# Side-chain replacements in a nanobody against a Streptomyces cyclic nucleotide-binding domain

The target is a cyclic nucleotide-binding domain-containing protein from Streptomyces, possibly a single domain of it. The site spans strands and helices, with hydrophobic side chains alongside several glutamates.

Target sequence: MSLAREVSFATGERIFNEGRKADRFWIIHTGTVVLDLHVPGRRAAVIETLGAGELLGWSWMIPPPHWHLGAEASSPVGAYEFDAAAVNELCEKDPELDHALRTYVAGVIAHRLRATRTRLLDLYAPYGAGRVP

Starting nanobody: QVQLQESGGGLVQAGGSLRLSCTTSGFTSNIVTMSWFRQAPGEEREFVGAITILFGLTDYADSVKGRFTISRDNAKNTFYLQMNSLKTEDTAVYYCAARVKTYSLGPERKEYWGQGTQVTVSS

Predicted structure:
């Protein structure tokens, strides 16, 4: 617990925005956080909802270190906040932690890839390939 | 096949100590939080405490802070609840629970529960 700071976010509070430098991350303790992606001229698309025990803001582990999505509290949120640099130092000293974080992130990336592929196929498949712009 | 199995329950005098164990099996490194709950007869299940898999961050109900400690073994498949300074109010069935991060595309079970172990604190 030594490097974690307890933080809170109010319902509707933006935690970070896509494209900004990613220099920290959180483990959610209570509440829910929505990950979204801004599409110009449209409402932000909801990508995923995160709950207790899940990691928020791991983008700094994959170069370039910027947020790939935006994040907003969809309820009152309590979280543990870490500096990315401090976590990098911990991972250098603790191979089990490093492995666990890499495994978690790999799983999330794989899941999002599968979900995205399914959504692309759905946009083109039900009406014939290429009929949906 | 995922399983959670509690052990270590029993009868203990007030002021005494007891250590509960929860052994996990069949999980594919997808547990994010391990928790302990308890339920006394005629009452709702009550949160006791939790530990995150990453970083070992702990949280406890106010009623047990300073008396109970959650920890994990070196092999990472057994979680403990060390209960000290036990009171008769601590009498309950204790359950361990795991919250998982699913990676499937469809709906999937995110919480798994053990069968419970009885703790009885006598005066």
């Amino acid at each position: 617990m030594s490097l974690a700071r307890e933080v809170s976010f109010a319902t509707g509070e933006r935690i970070f925005n896509e494209g900004r430098k990613a220099d920290r991350f959180w483990i959610i303790h209570t509440g829910t956080v929505v990950l979204d992606l801004h599409v110009p001229g449209r409402r932000a698309a909801v990508i995923e909802t995160l709950g207790a025990g899940e990691l928020l803001g791991w983008s700094w582990m994959i170069p370039p270190p910027h947020w790939h999505l935006g994040a907003e509290a969809s309820s009152p949120v309590g979280a543990y906040e870490f500096d990315a640099a401090a976590v990098n130092e911990l991972c250098e000293k603790d191979p089990e932690l490093d492995h666990a974080l890499r495994t978690y992130v790999a799983g999330v990336i794989a899941h999002r890839l599968r979900a995205t592929r399914t959504r692309l196929l759905d946009l083109y498949a039900p009406y014939g390939a290429g009929r949906v712009p | 096949q995922v399983q959670l199995q509690e052990s270590g329950g029993g009868l203990v005098q007030a002021g005494g100590s007891l250590r509960l164990s929860c052994t996990t099996s069949g999980f594919t490194s997808n547990i994010v939080t391990m928790s302990w709950f308890r339920q006394a007869p005629g009452e709702e299940r009550e949160f006791v405490g939790a530990i995150t898999i990453l970083f070992g961050l702990t949280d406890y109900a106010d009623s047990v802070k300073g008396r109970f400690t959650i920890s994990r073994d070196n092999a990472k498949n057994t979680f403990y609840l060390q209960m000290n300074s036990l009171k008769t109010e601590d009498t309950a069935v204790y359950y361990c629970a795991a919250r998982v991060k699913t990676y499937s595309l469809g709906p999937e079970r995110k919480e798994y529960w053990g069968q419970g172990t009885q703790v009885t604190v006598s005066s």

Numbering runs sequentially along each chain, without an antibody scheme. Every structure and outcome here comes from computation, not measurement. Each mutant is compared with its parent, the best design so far.

## F55Y+L105M

In CDR2, binder Phe55 sits among target Phe25, Ile27, Phe82, Val87, Leu97 and Leu101, while CDR3 Leu105 touches target Arg114 and Ala115. F55Y+L105M likely disfavors complex formation strongly. No reliable pose emerges. A hydroxyl may be costly in such an oily pocket, but either replacement could be responsible.

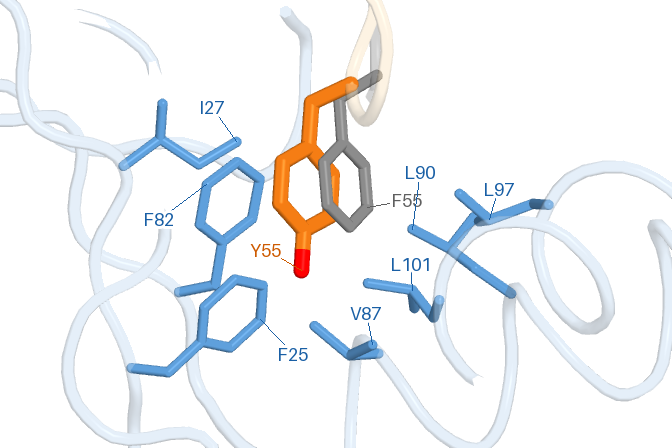
F55Y overlaid on the parent's pose, with the old side chain gray, the new one orange, and target residues including Phe25 and Phe82 blue. The close-ups each come from a single predicted structure, whose polar contacts are dashed; the text goes by what most predictions agree on, which may be fewer bonds.

## T33R

CDR1 Thr33 only grazes target Ala52 and Gly53. With T33R, predicted binding moves upward, and this mutant becomes the parent. Arg33 rests against target Ala52, and binder Thr52 gains contact with target Ile27. The longer side chain probably closes a gap.

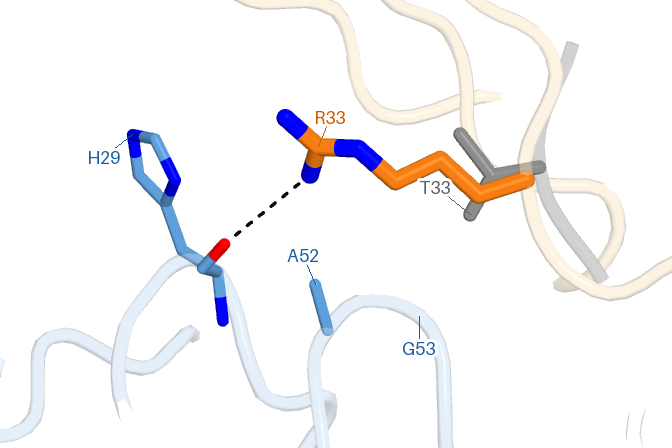
T33R beside target His29, Ala52 and Gly53.

## L105P+G106D

In this parent, neither Leu105 nor Gly106 of CDR3 holds a steady target contact. L105P+G106D is predicted to make the nanobody bind better, and both replacements carry forward.

Pro105 meets target Val46, and the backbones of binder Ser104 and Pro105 hydrogen-bond to target Thr49, which Asp106 brushes. Binder Tyr103 gives up its backbone bond to target His111. Proline restricts backbone motion, as does replacing glycine, so the pair may hold the loop against the target strand.

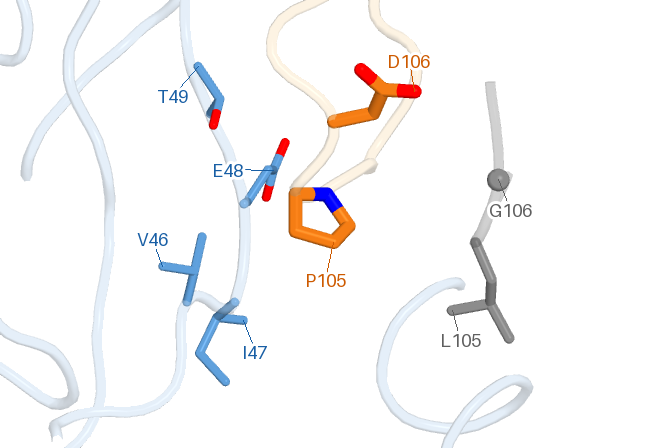
L105P+G106D near target Val46 and Thr49, with the old binder overlaid on the new pose.

## T52I+R109S

CDR2 Thr52 touches target Ile27, and CDR3 Arg109 touches target Thr49. Grafting T52I+R109S onto the parent greatly loosens its predicted grip. The mutant has no dependable pose, so contacts cannot explain the loss, though the larger isoleucine might crowd CDR2.

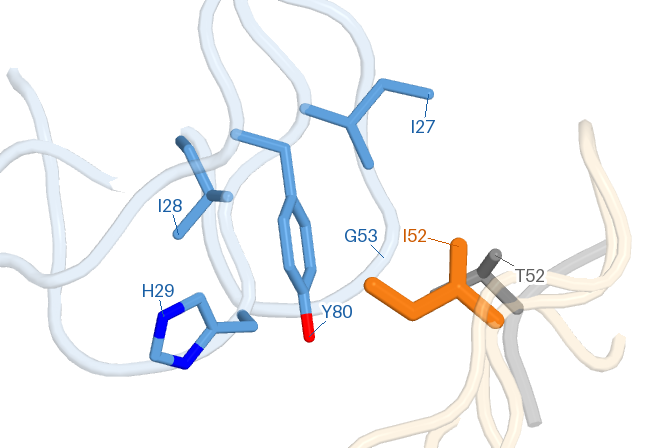
T52I beside target Ile27, His29 and Gly53.

## L57F

CDR2 Leu57 lies against target Met1, Ile27, Tyr80 and Phe82. L57F likely leaves complex formation about the same, so the parent stays. Phe57 keeps the aromatic neighbors and exchanges target Met1 and Ile27 for Ala4, apparently an even trade.

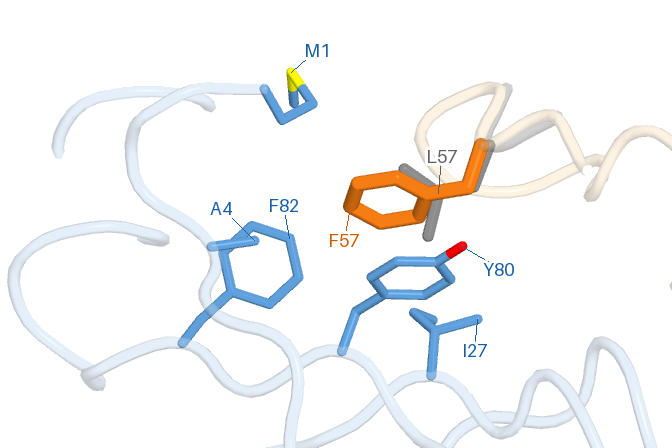
L57F among target Met1, Ala4, Ile27, Tyr80 and Phe82.

## Y103L+R109M

CDR3 Tyr103 covers Gly107, Val108 and His111 on a target helix, while binder Arg109 meets target Thr49. Y103L+R109M sends predicted binding sharply downward.

Leu103 shifts to target His111 and Ala115, and Met109 finds no steady partner. Binder Lys101 loses its salt bridge to target Glu48, and CDR2 sheds some packing. A flat ring may suit the surface over the helix glycine better than leucine does, though the replacements are not separated.

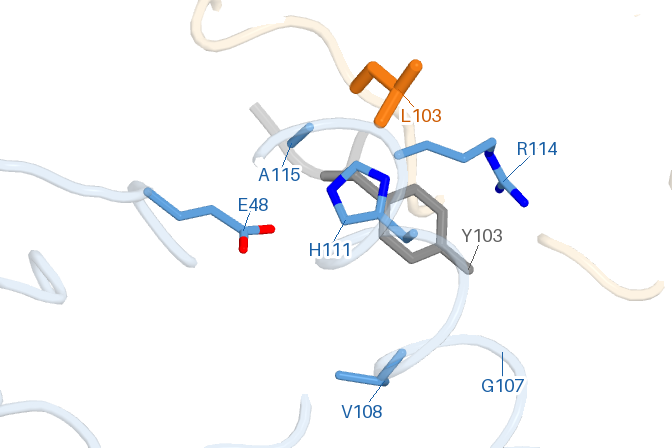
Y103L beside target Gly107, Val108, His111 and Ala115.

## N30G+R33V

In CDR1, Asn30 has no lasting contact, and Arg33 leans on target Ala52 and Gly53. N30G+R33V is expected to make the nanobody bind worse. Val33 scarcely reaches those residues, and CDR3 loses contacts, including the Ser104 bond to target Thr49. Shorter reach or added flexibility from glycine could be the cause.

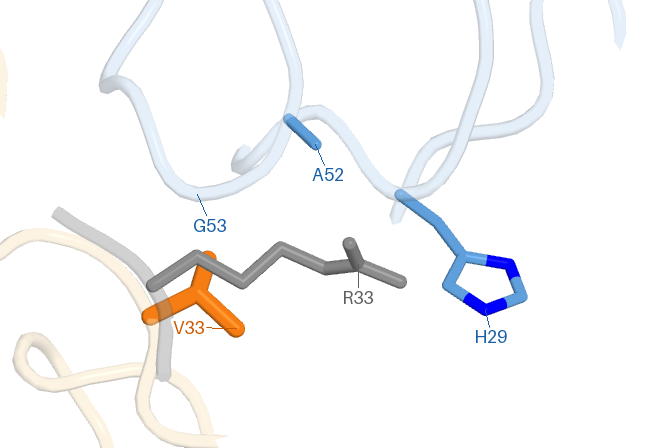
R33V near target His29, Ala52 and Gly53.

## L57G+S104M

Binder Leu57 covers the patch around target Tyr80 and Phe82, and binder Ser104 pairs backbones with target Thr49. Adding L57G+S104M severely weakens the parent's modelled grip. No trustworthy pose results. Glycine removes a hydrophobic side chain and methionine adds bulk beside the strand, and either might hurt.

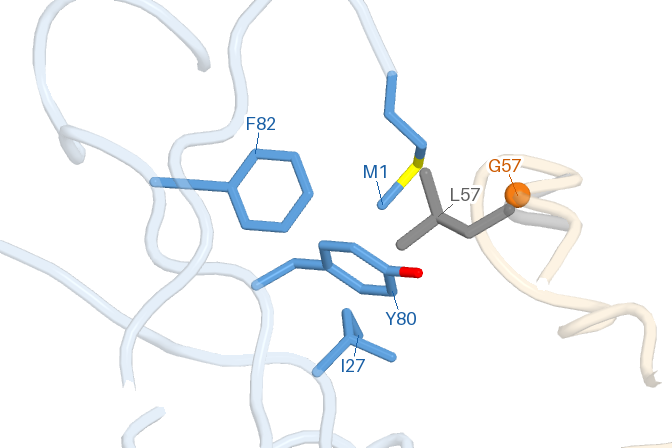
L57G beside target Met1, Ile27, Tyr80 and Phe82.

## D59L+R109S

CDR2 Asp59 touches target His29, and binder Arg109 lies on target Thr49. D59L+R109S likely disfavors complex formation. Leu59 retains the histidine contact, while Ser109 skims target Glu54. New hydrogen bonds form elsewhere, but binder Lys101 and Tyr103 lose packing against the target helix, which may outweigh them.

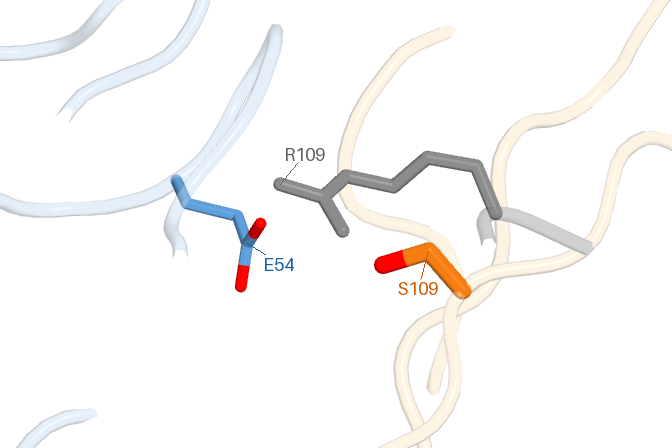
R109S near target Glu54, with the old binder overlaid on the new pose.

## L57F+R109G

Binder Leu57 contacts target Met1, Ile27, Tyr80 and Phe82, and binder Arg109 contacts target Thr49. With L57F+R109G, predicted binding rises, making this mutant the parent.

Phe57 reaches target Ala4 while keeping Ile27 and both aromatics, and Gly109 has no steady contact. Binder Arg99 gains packing on target Gly51 and a hydrogen bond to the Ala52 backbone, and framework Lys76 settles against target Glu96. Because L57F alone changes little, R109G appears to make the difference, at least alongside Phe57, perhaps by letting CDR3 adjust.

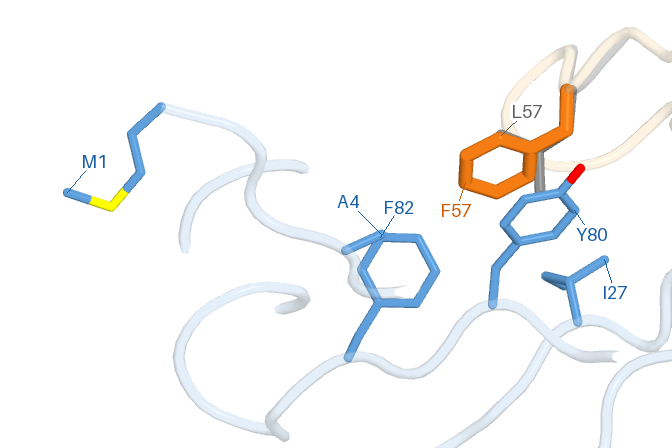
L57F among target Ala4, Ile27, Tyr80 and Phe82.

## V32L+R99F

CDR1 Val32 touches target Gly53 and Glu54, while CDR3 Arg99 engages the target loop at Gly51 and Ala52. V32L+R99F is predicted to make binding far worse. No convincing pose is available to explain this. Phenylalanine cannot donate arginine's side-chain hydrogen bonds, and leucine may be too large for valine's space.

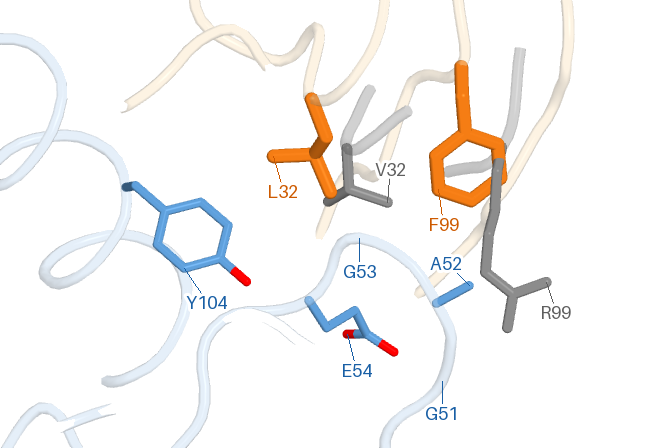
V32L+R99F beside target Gly51, Ala52, Gly53 and Glu54.

## S104N

CDR3 Ser104 shares a backbone hydrogen bond with target Thr49. Placing S104N on the parent loosens its computed grip. Asn104 makes only glancing contact with target Glu48, Thr49 and His111, and binder Lys76 loses its salt bridge to target Glu96. A small side chain probably lets the backbones approach closely enough to pair.

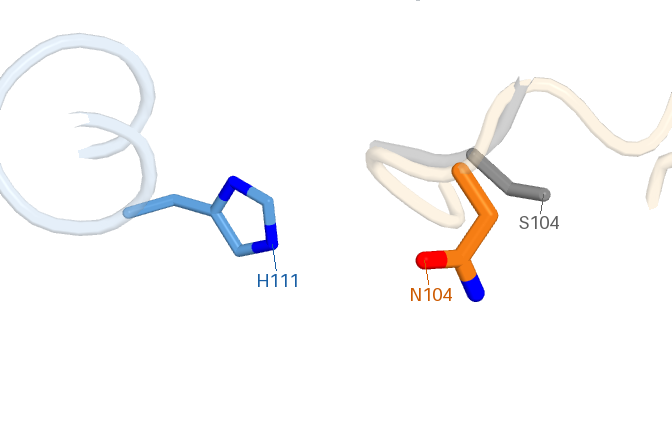
S104N near target His111.

## R33W+F57Y

Binder Arg33 rests on target Ala52, and binder Phe57 on target Ala4, Ile27, Tyr80 and Phe82. R33W+F57Y likely disfavors complex formation by a wide margin.

Trp33 adds target His29 and Gly53, and Tyr57 swaps target Ala4 for Met1, but binder Thr52, Leu54 and Asp59 all lose contacts. The bulky indole or the added hydroxyl may displace CDR2.

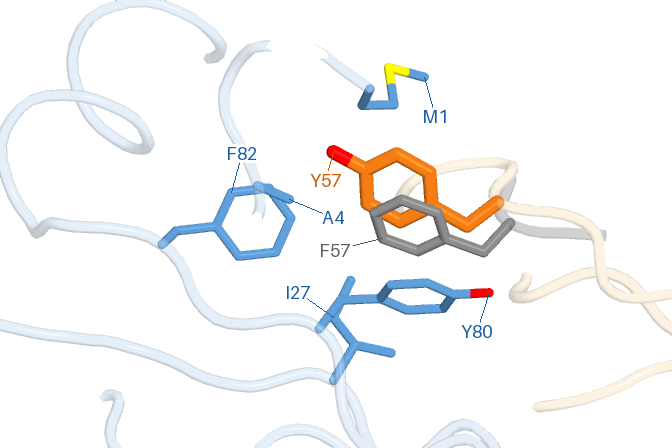
F57Y among target Met1, Ala4, Ile27, Tyr80 and Phe82.

## L54A

CDR2 Leu54 nestles among target Ile27, Leu55, Ala100, Leu101 and Tyr104. With L54A, predicted binding falls steeply. Ala54 reaches only target Leu55, and binder Val32, Phe57 and Asp59 also lose contacts. Leucine seems to anchor the loop by filling hydrophobic space between strands and helix that a methyl group leaves empty.

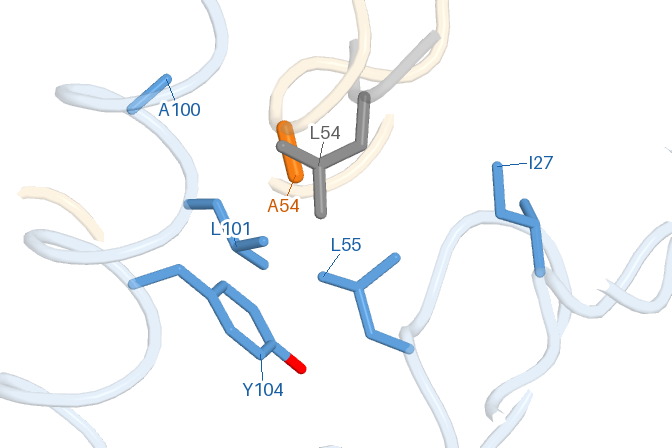
L54A amid target Ile27, Leu55, Ala100, Leu101 and Tyr104.

## V32A+K101R

Binder Val32 meets target Gly53 and Glu54. CDR3 Lys101 forms salt bridges with target Glu48 and Glu54 and lies against Tyr104. V32A+K101R is expected to make the nanobody bind worse.

Ala32 keeps only target Gly53. Arg101 touches target Glu54 and Tyr104 without either salt bridge, and binder Lys76 parts from target Glu96. Arginine preserves the charge but may have an unsuitable shape, although the smaller alanine could also contribute.

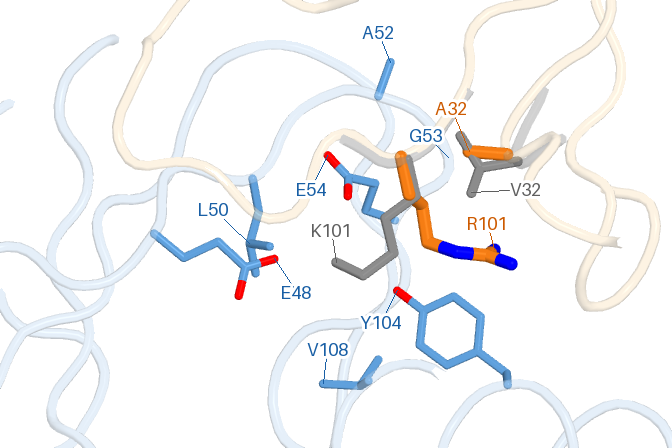
V32A+K101R near target Glu48, Gly53, Glu54 and Tyr104.

## D59N+Y103H

Binder Asp59 contacts target His29, and binder Tyr103 spans target Gly107, Val108 and His111. Grafting on D59N+Y103H greatly weakens the parent's predicted grip.

Asn59 has no steady contact. His103 loses target Gly107 despite gaining a backbone bond to His111, and binder Phe57 leaves target Ile27. The smaller ring, the lost charge or both may be responsible.

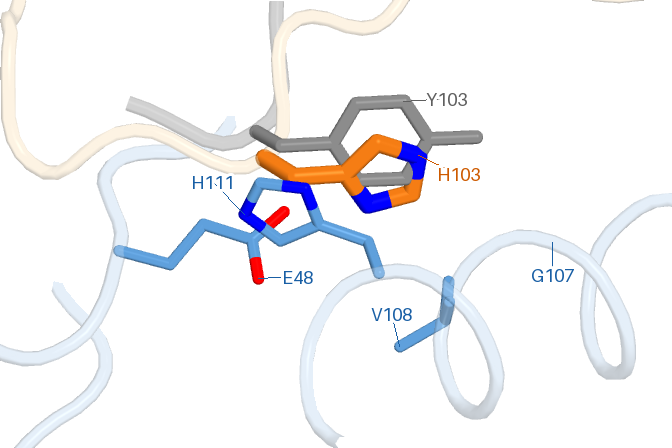
Y103H beside target Glu48, Gly107, Val108 and His111.

## T33R+L57F+L105P+G106D+R109G

The best design overall carries these replacements. Its predicted binding is far better than the starting nanobody's, and its interface is modelled with moderate confidence.

Final nanobody: QVQLQESGGGLVQAGGSLRLSCTTSGFTSNIVRMSWFRQAPGEEREFVGAITILFGFTDYADSVKGRFTISRDNAKNTFYLQMNSLKTEDTAVYYCAARVKTYSPDPEGKEYWGQGTQVTVSS

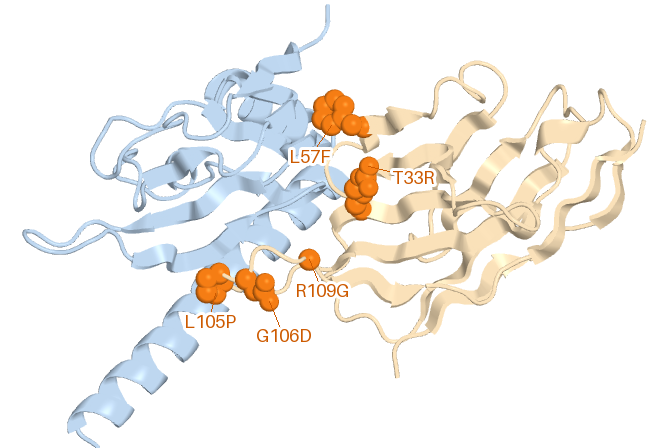
The final complex, with the target pale blue, the binder pale orange, and side chains that differ from the start as orange spheres.

## What this target wants from a binder

The predictions favor a hydrophobic CDR2, with Leu54 and Phe55 between the target's strands and helices, and phenylalanine or leucine at binder position 57 against target Tyr80 and Phe82. In CDR1, they favor valine at 32 and the reach of arginine at 33.

In CDR3, the preferred design uses Arg99 to bond to the target backbone, Lys101 to bridge target Glu48 and Glu54, and Tyr103 to cover the helix. Small Ser104, followed by Pro105 and Asp106, runs along the strand at target Thr49, while binder position 109 does well as glycine.

The clearest changes to avoid are shrinking binder Leu54 and enlarging Ser104, since each lowers predicted binding alone. Paired replacements also argue, less directly, against hydroxyls on the CDR2 phenylalanines, extra bulk at binder positions 32, 33 and 52, arginine at 101, a smaller side chain at 103, and giving up Asp59.